The target is an aldehyde-activating protein from Alphaproteobacteria, or possibly one domain of it. The site spans several strands, their neighboring loops and a helix near the C-terminus.

Target sequence: MTKMHTASCKCGRVSFEIELDSYNVGICHCSDCQKISGSHFANIYHKDEIKFQGAEFITVYDSSDWAKRAFCGVCGSNLYYKFKQAEGYSLAAGLFDDQRDFTLQTQLFVDKKPAYLNIANVTEDMTEAEIRAKYNF

The binder is a 117-residue nanobody, starting as: EVQLVESGGGLVQPGRSLTLSCAASGSISDTNISGWYRQAPGKQRELVAAIAGSRTSYADSVKGRFTISRDNAKNSIYLQMNSLRPEDTALYYCARNNGGFVQTVYWGQGTQVTVSS

Here is the predicted structure of the unmutated complex.
């Protein structure tokens, strides 16, 4: 059911290879994701630990009480968002070499989505209030 | 924790109909995206139909023949499969998202649908 997927930052200094057990892509519209990514943040969740090649080039930003974010310190490629209450990684979907099986399924912080953007996919949509209630923060 | 149980699979002749059911345990918002996937031997698993709230989508190969629906009172989703073809033979899985930052997908065990003359 699963296969190995390769991913890297733009410059190639940071890379990894993982098995994905889900091809579901989520989009986060929160203001932090918009500032960091320049737009919404499209991601795929991976529940297990990741062995990064070139880990010395990774810069981790402790962005809030509930989140860490990481990017390549050389090329600036967004790598992941990590929710501190969870063990896994929300990996930037654009890092993956083969995205052919990815399916957009989820939108978070839809009440923060800018008015210039409409996404046509059928998705599970959650507002900020719904997310805060789910995780009690 | 969400557990999913599929039922309704079986052996049918081409042109016949089946209804698949997926009952969920635990609390699930009706805005969660739920779907039916299928996997034929030697092929990748593919999305067949999805539902989120009142919105639905279908794979091109089943459009017009299959209908996904949700019954919130029974905490269940259904797949009505009409005009079945041998190409529809597969193991059919129900899936539902957990929602939120952790994008966990809950899968059922699968129910076999076999279409042969």
């Amino acid at each position: 059911m699963t296969k190995m997927h390769t991913a890297s930052c733009k410059c190639g200094r940071v890379s990894f290879e993982i098995e994905l057990d889900s091809y579901n892509v989520g989009i986060c519209h929160c203001s932090d994701c918009q500032k960091i990514s320049g737009s919404h943040f499209a991601n795929i969740y991976h529940k297990d630990e990741i062995k990064f090649q070139g880990a010395e080039f990774i810069t981790v930003y402790d962005s809030s009480d509930w989140a860490k974010r990481a990017f390549c310190g050389v090329c600036g490629s967004n790598l992941y968002y990590k929710f501190k209450q969870a063990e896994g990684y929300s990996l930037a979907a654009g890092l993956f070499d083969d995205q052919r099986d990815f399916t957009l399924q989820t939108q978070l912080f839809v009440d923060k989505k800018p008015a210039y953007l409409n996404i046509a996919n059928v998705t599970e949509d959650m507002t900020e209030a719904e997310i805060r209630a789910k995780y009690n923060f | 924790e969400v557990q999913l149980v599929e039922s309704g699979g079986g052996l049918v002749q081409p042109g016949r109909s089946l209804t698949l059911s997926c009952a969920a345990s635990g609390s699930i918002s009706d805005t969660n995206i739920s779907g039916w996937y299928r996997q034929a031997p030697g092929k990748q698993r593919e999305l067949v139909a999805a539902i989120a709230g009142s919105r639905t989508s279908y794979a091109d190969s089943v459009k017009g023949r299959f209908t996904i629906s949700r019954d919130n009172a029974k905490n269940s989703i259904y797949l009505q499969m009409n005009s079945l073809r041998p190409e529809d033979t597969a193991l059919y899985y129900c899936a539902r998202n957990n929602g939120g930052f952790v994008q966990t997908v809950y899968w059922g065990q699968g129910t076999q649908v076999t279409v042969s003359s």

Residues are numbered sequentially along each chain, without an antibody numbering scheme. Every structure and binding outcome here is computed rather than measured. Each variant is built on the best design so far, the baseline, and compared with it.

## T31K and R55K

Versus the starting design, the T31K/R55K variant is predicted to be the stronger binder. The start has no reliable placement on the target. Now K31 in CDR1 forms a salt bridge with target E130, and K55 in CDR2 rests against target V122. The charge pair plausibly helps anchor the nanobody, though the mutations arrive together. Both carry forward.

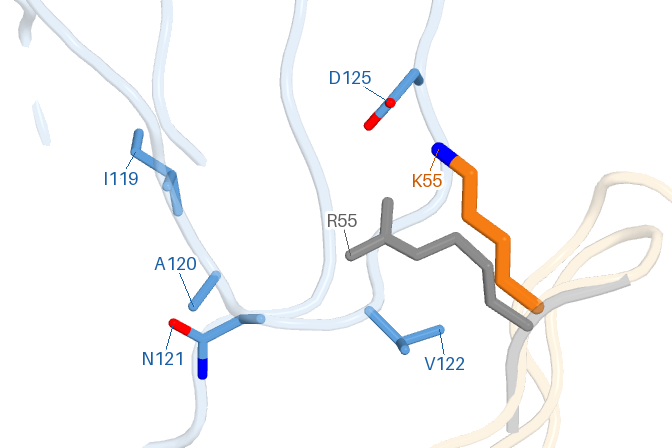
R55K near target V122 and D125, with the old side chain gray, the new one orange and target residues blue. Only one of the repeated predictions is pictured each time, with dashes for its possible hydrogen bonds; the discussion ignores those that don't recur across predictions.

## V105D

V105D is predicted to be strongly destabilizing for binding. The CDR3 valine grazes target S22 and N24, and with aspartate no convincing complex forms. A carboxylate may be costly to shield from water here.

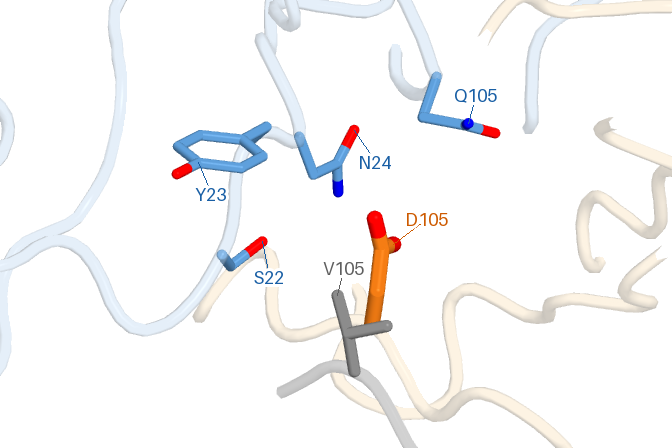
V105D beside target S22, N24 and Q105.

## G99Y and F101Y

The G99Y/F101Y variant's affinity is estimated to be far below the baseline's. In CDR3, G99 skims the target, while F101 nestles among target Y81, F83, L108, F109, I131, Y135 and F137. The variant has no dependable pose. A ring replacing glycine could crowd the loop, or the hydroxyl at 101 could suit that greasy pocket poorly.

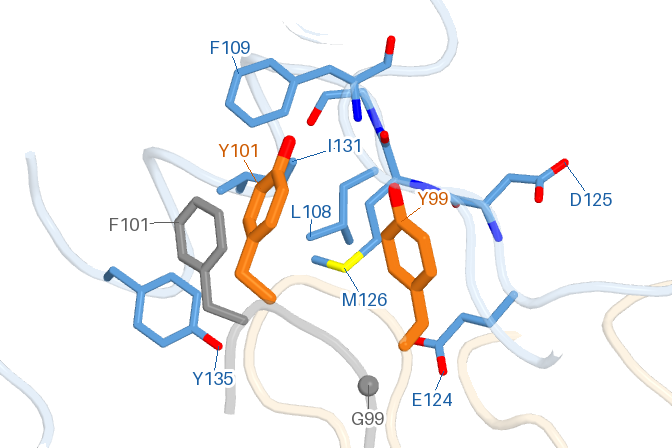
G99Y and F101Y overlaid on the baseline pose, near target L108, F109, I131 and Y135.

## V102H and Q103N

When V102H and Q103N are modeled, the complex is greatly destabilized and its geometry becomes uncertain. In the baseline's CDR3, V102 leans on target Y45 and Q103 hydrogen-bonds to target T106. Histidine may be too polar for the first contact, or asparagine too short for the second.

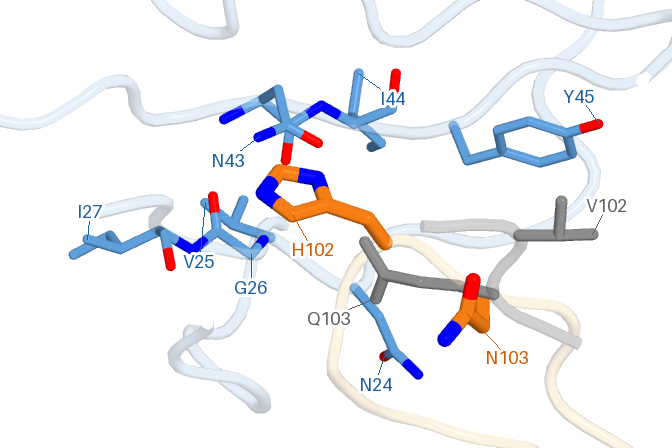
V102H and Q103N overlaid on the baseline pose, near target N24, N43 and Y45.

## Q103L and V105H

Versus the baseline, Q103L/V105H is expected to bind far more weakly. Leucine cannot make glutamine's hydrogen bond to target T106, and histidine brings a larger, polar ring toward target S22 and N24. Either could explain why no clear pose remains.

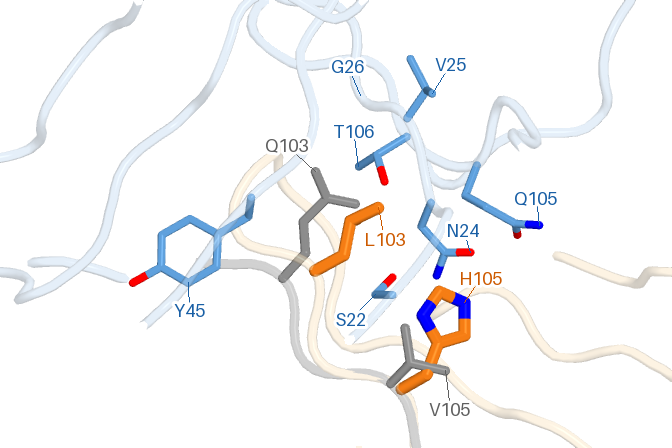
Q103L and V105H overlaid on the baseline pose, near target S22, N24 and T106.

## S57W

For S57W, the computed verdict is a large loss of binding. The small CDR2 serine sits against target V122, and tryptophan leaves the nanobody without a settled position. There is probably too little room for its double ring.

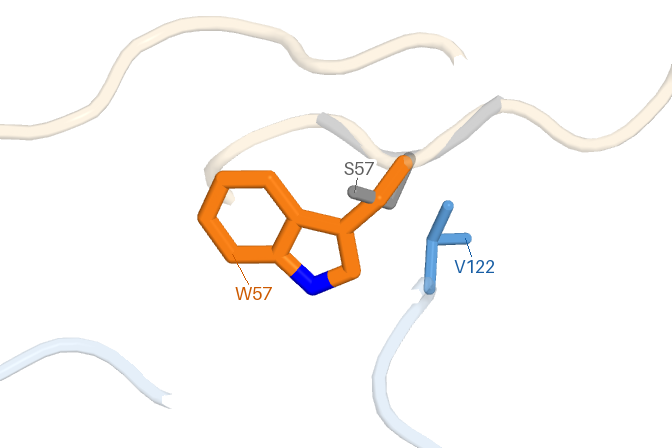
S57W overlaid on the baseline pose, beside target V122.

## K31H and Q103W

Estimated affinity for K31H/Q103W falls far below the baseline's. Histidine, shorter and mostly neutral, is a poor substitute in the salt bridge with target E130, and tryptophan adds bulk where glutamine bonds to target T106. No reliable complex emerges, and either mutation could be responsible.

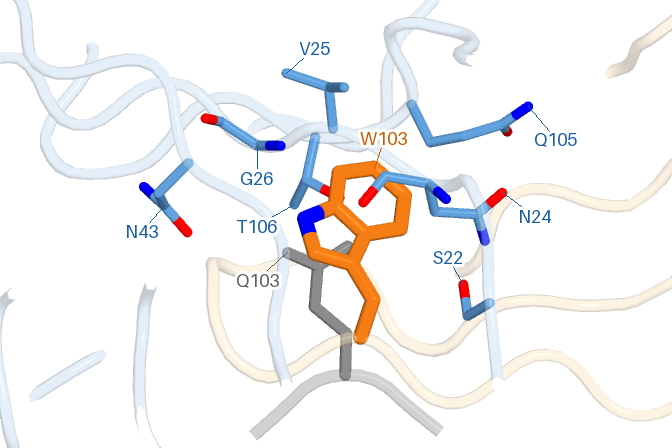
Q103W overlaid on the baseline pose, near target N24, Q105 and T106.

## A52H and Q103T

Modeling A52H with Q103T severely destabilizes the complex, leaving its arrangement unclear. A52 in CDR2 brushes target V122, T123 and E124, where histidine may not fit. Threonine at 103 can still hydrogen-bond, but may not reach target T106.

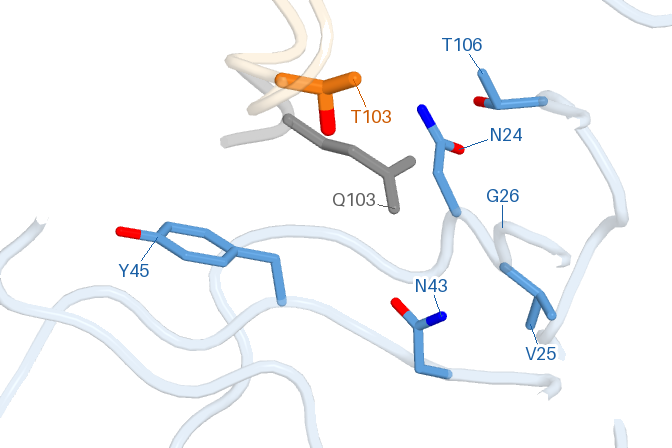
Q103T overlaid on the baseline pose, near target N24, Y45 and T106.

## K55P

Compared with the baseline, K55P is predicted to be a much weaker binder. Lysine lies against target V122, whereas the proline variant cannot be placed with confidence. Proline lacks that reach and restricts the backbone, so it may distort CDR2.

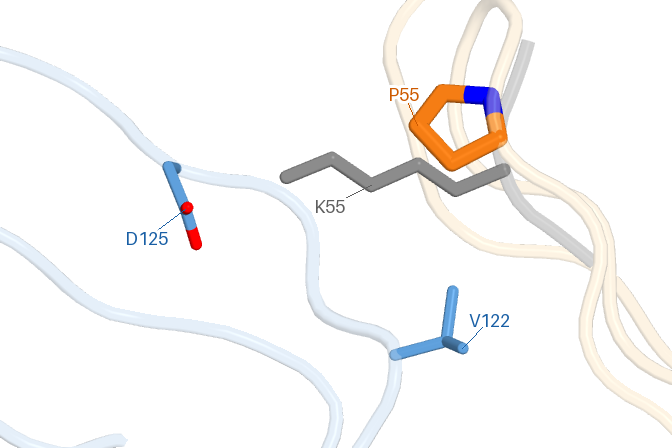
K55P near target V122 and D125.

## S57M and F101I

S57M with F101I is computed to be highly destabilizing, with no trustworthy pose. Methionine adds bulk beside target V122, as tryptophan does. Isoleucine keeps position 101 hydrophobic but removes the flat ring that meets target F83, F109 and Y135. Poor shape at either spot could account for the loss.

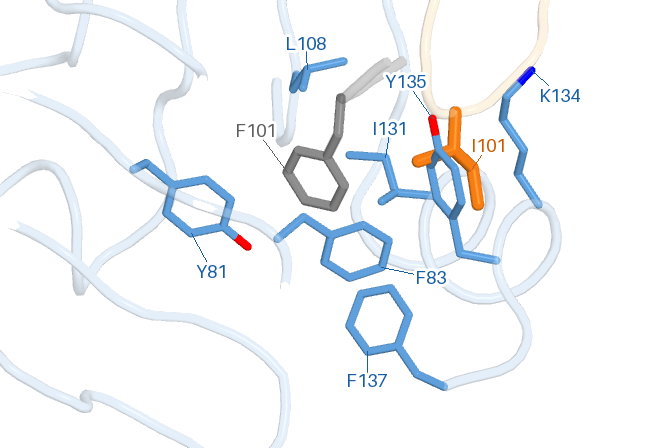
F101I overlaid on the baseline pose, among target F83, L108, I131 and Y135.

## N97T and Q103W

The N97T/Q103W variant's estimated affinity is much lower than the baseline's. N97 in CDR3 lightly contacts target N24, Q105, T106 and E124, and Q103 bonds to that same T106. The variant finds no definite position. Tryptophan at 103 is again a suspect, but its effect is not separated from its partner's.

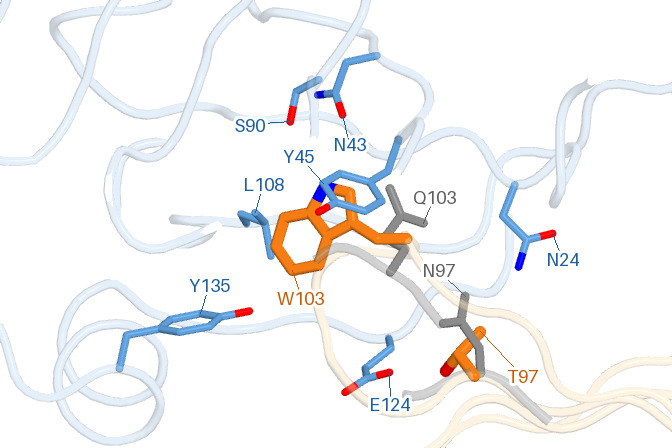
N97T and Q103W overlaid on the baseline pose, near target N24, Y45 and E124.

## I33V

When I33V is modeled, the complex is about as stable as before, and the baseline stays. In CDR1, isoleucine contacts target Q105 and V122, while valine meets target Q105, T123 and E124. The hydrogen bond to target T106 passes from binder Q103 to N97, and binder W107 leaves target M1. These exchanges appear to balance.

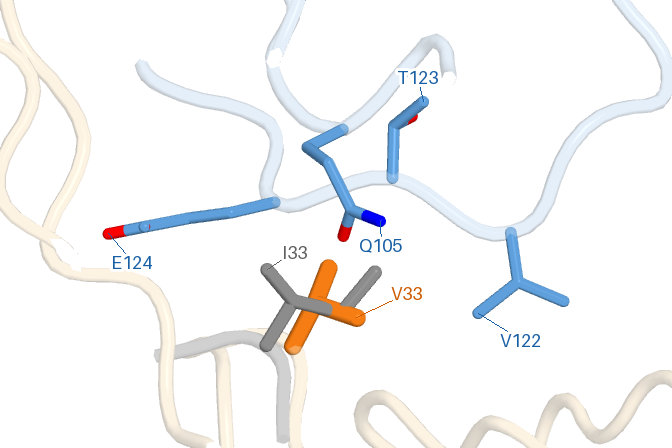
I33V near target Q105, V122, T123 and E124.

## I33F

Versus the baseline, I33F is predicted to bind more strongly, and it carries forward. Phenylalanine keeps isoleucine's contacts with target Q105 and V122. Elsewhere, binder N97 gains a hydrogen bond to target Q105, and binder W107 loses contact with target M1. The broader ring may fill this space better and help position CDR3.

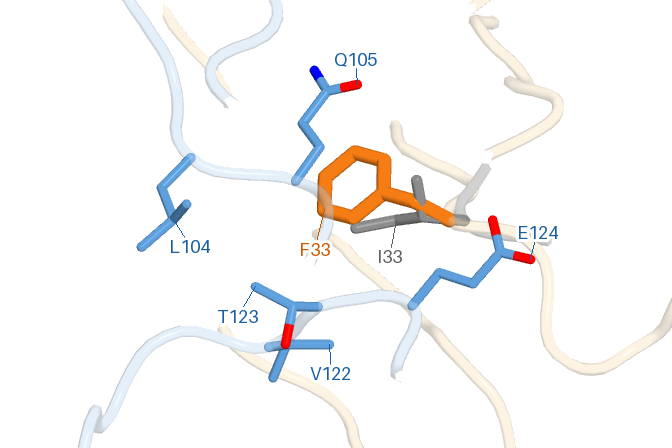
I33F near target L104, Q105 and V122.

## N97H and F101W

The predicted effect of N97H with F101W is destabilizing. Tryptophan keeps phenylalanine's pocket contacts and the backbone hydrogen bond to target Y135. Histidine, however, only grazes target N24, Q105 and E124, giving up the bond to Q105. That loss is a plausible cause, though the larger ring at 101 may also contribute.

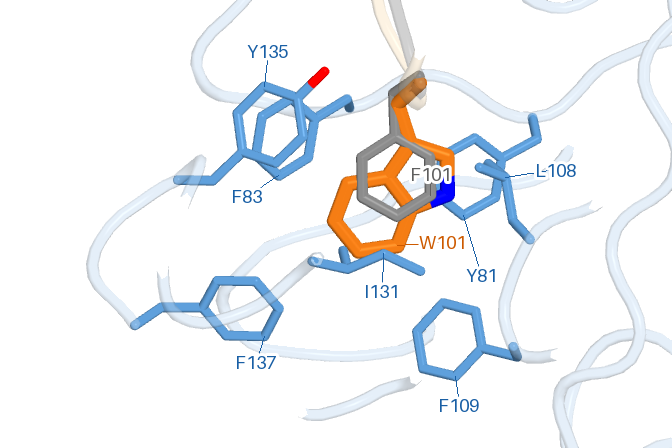
F101W among target F83, L108, F109, I131 and Y135.

## G100L

With G100L, affinity is estimated to drop far below the baseline's. This CDR3 glycine passes close to target T106, L108, M126, K134 and Y135, and leucine yields no credible pose. The loop probably needs glycine's small size or backbone freedom to seat neighboring F101.

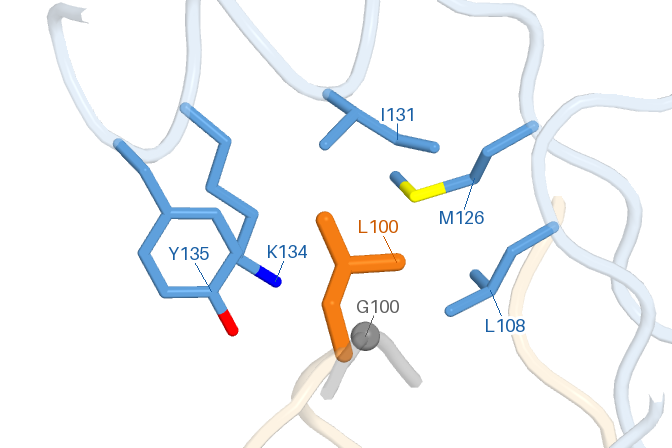
G100L near target L108, M126, K134 and Y135.

## K55R and V102F

When K55R and V102F are modeled, the complex is stabilized, and this becomes the baseline. Arginine, the starting residue, contacts target V122 as lysine does. F102 keeps valine's contact with target Y45 and spreads onto target F83 and Y135, though the backbone bond from 102 to Y135 goes.

Binder K31 also settles against target E124, and framework Y37 gains a hydrogen bond to target T103. In exchange, binder G99 loses a backbone bond to target K134, and F101 parts from target Y81 and F137. The new aromatic packing is an appealing explanation, but neither mutation is tested alone.

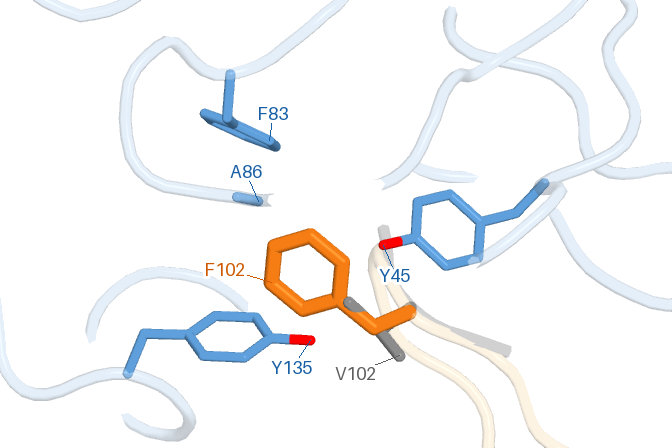
V102F among target Y45, F83, A86 and Y135.

## S57K and N98L

Against the baseline, S57K/N98L is expected to be a far weaker binder, with no well-defined complex. Lysine is another large replacement beside target V122. In CDR3, leucine removes a polar amide near target E124 and K134, charged neighbors that may suit it poorly. Either change could be at fault.

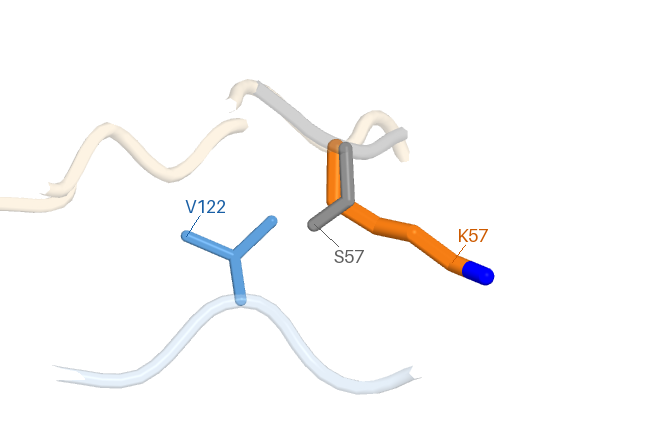
S57K beside target V122.

## What the predictions favor

The best design overall is the K55R/V102F variant, which differs from the start by T31K, I33F and V102F. It is predicted to bind far better than the start, with a confidently modeled interface.

Final sequence: EVQLVESGGGLVQPGRSLTLSCAASGSISDKNFSGWYRQAPGKQRELVAAIAGSRTSYADSVKGRFTISRDNAKNSIYLQMNSLRPEDTALYYCARNNGGFFQTVYWGQGTQVTVSS

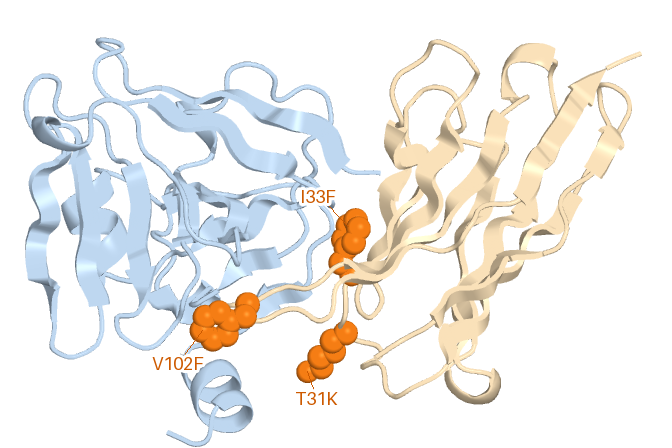
The final complex, with the target pale blue, the binder pale orange and side chains that differ from the start as orange spheres.

The predictions favor an aromatic CDR3 tip. Binder F101 sits among target F83, L108, F109, I131 and Y135, with F102 alongside on target Y45. In CDR1, they favor a positive K31 opposite target E130 and a phenylalanine at 33 against target Q105. Hydrogen bonds surround these contacts: binder N32 to target E124, Y37 to target T103 and Q105, N97 to target Q105, and Q103 to target N24 and T106. Either lysine or arginine at 55 can lie against target V122.

The models also favor keeping binder G100 and S57 small and V105 nonpolar. The clearest things to avoid are bulk at 57 or 100, proline at 55 and aspartate at 105. Replacing binder F101 or Q103 also looks risky, although that evidence comes entirely from paired mutations.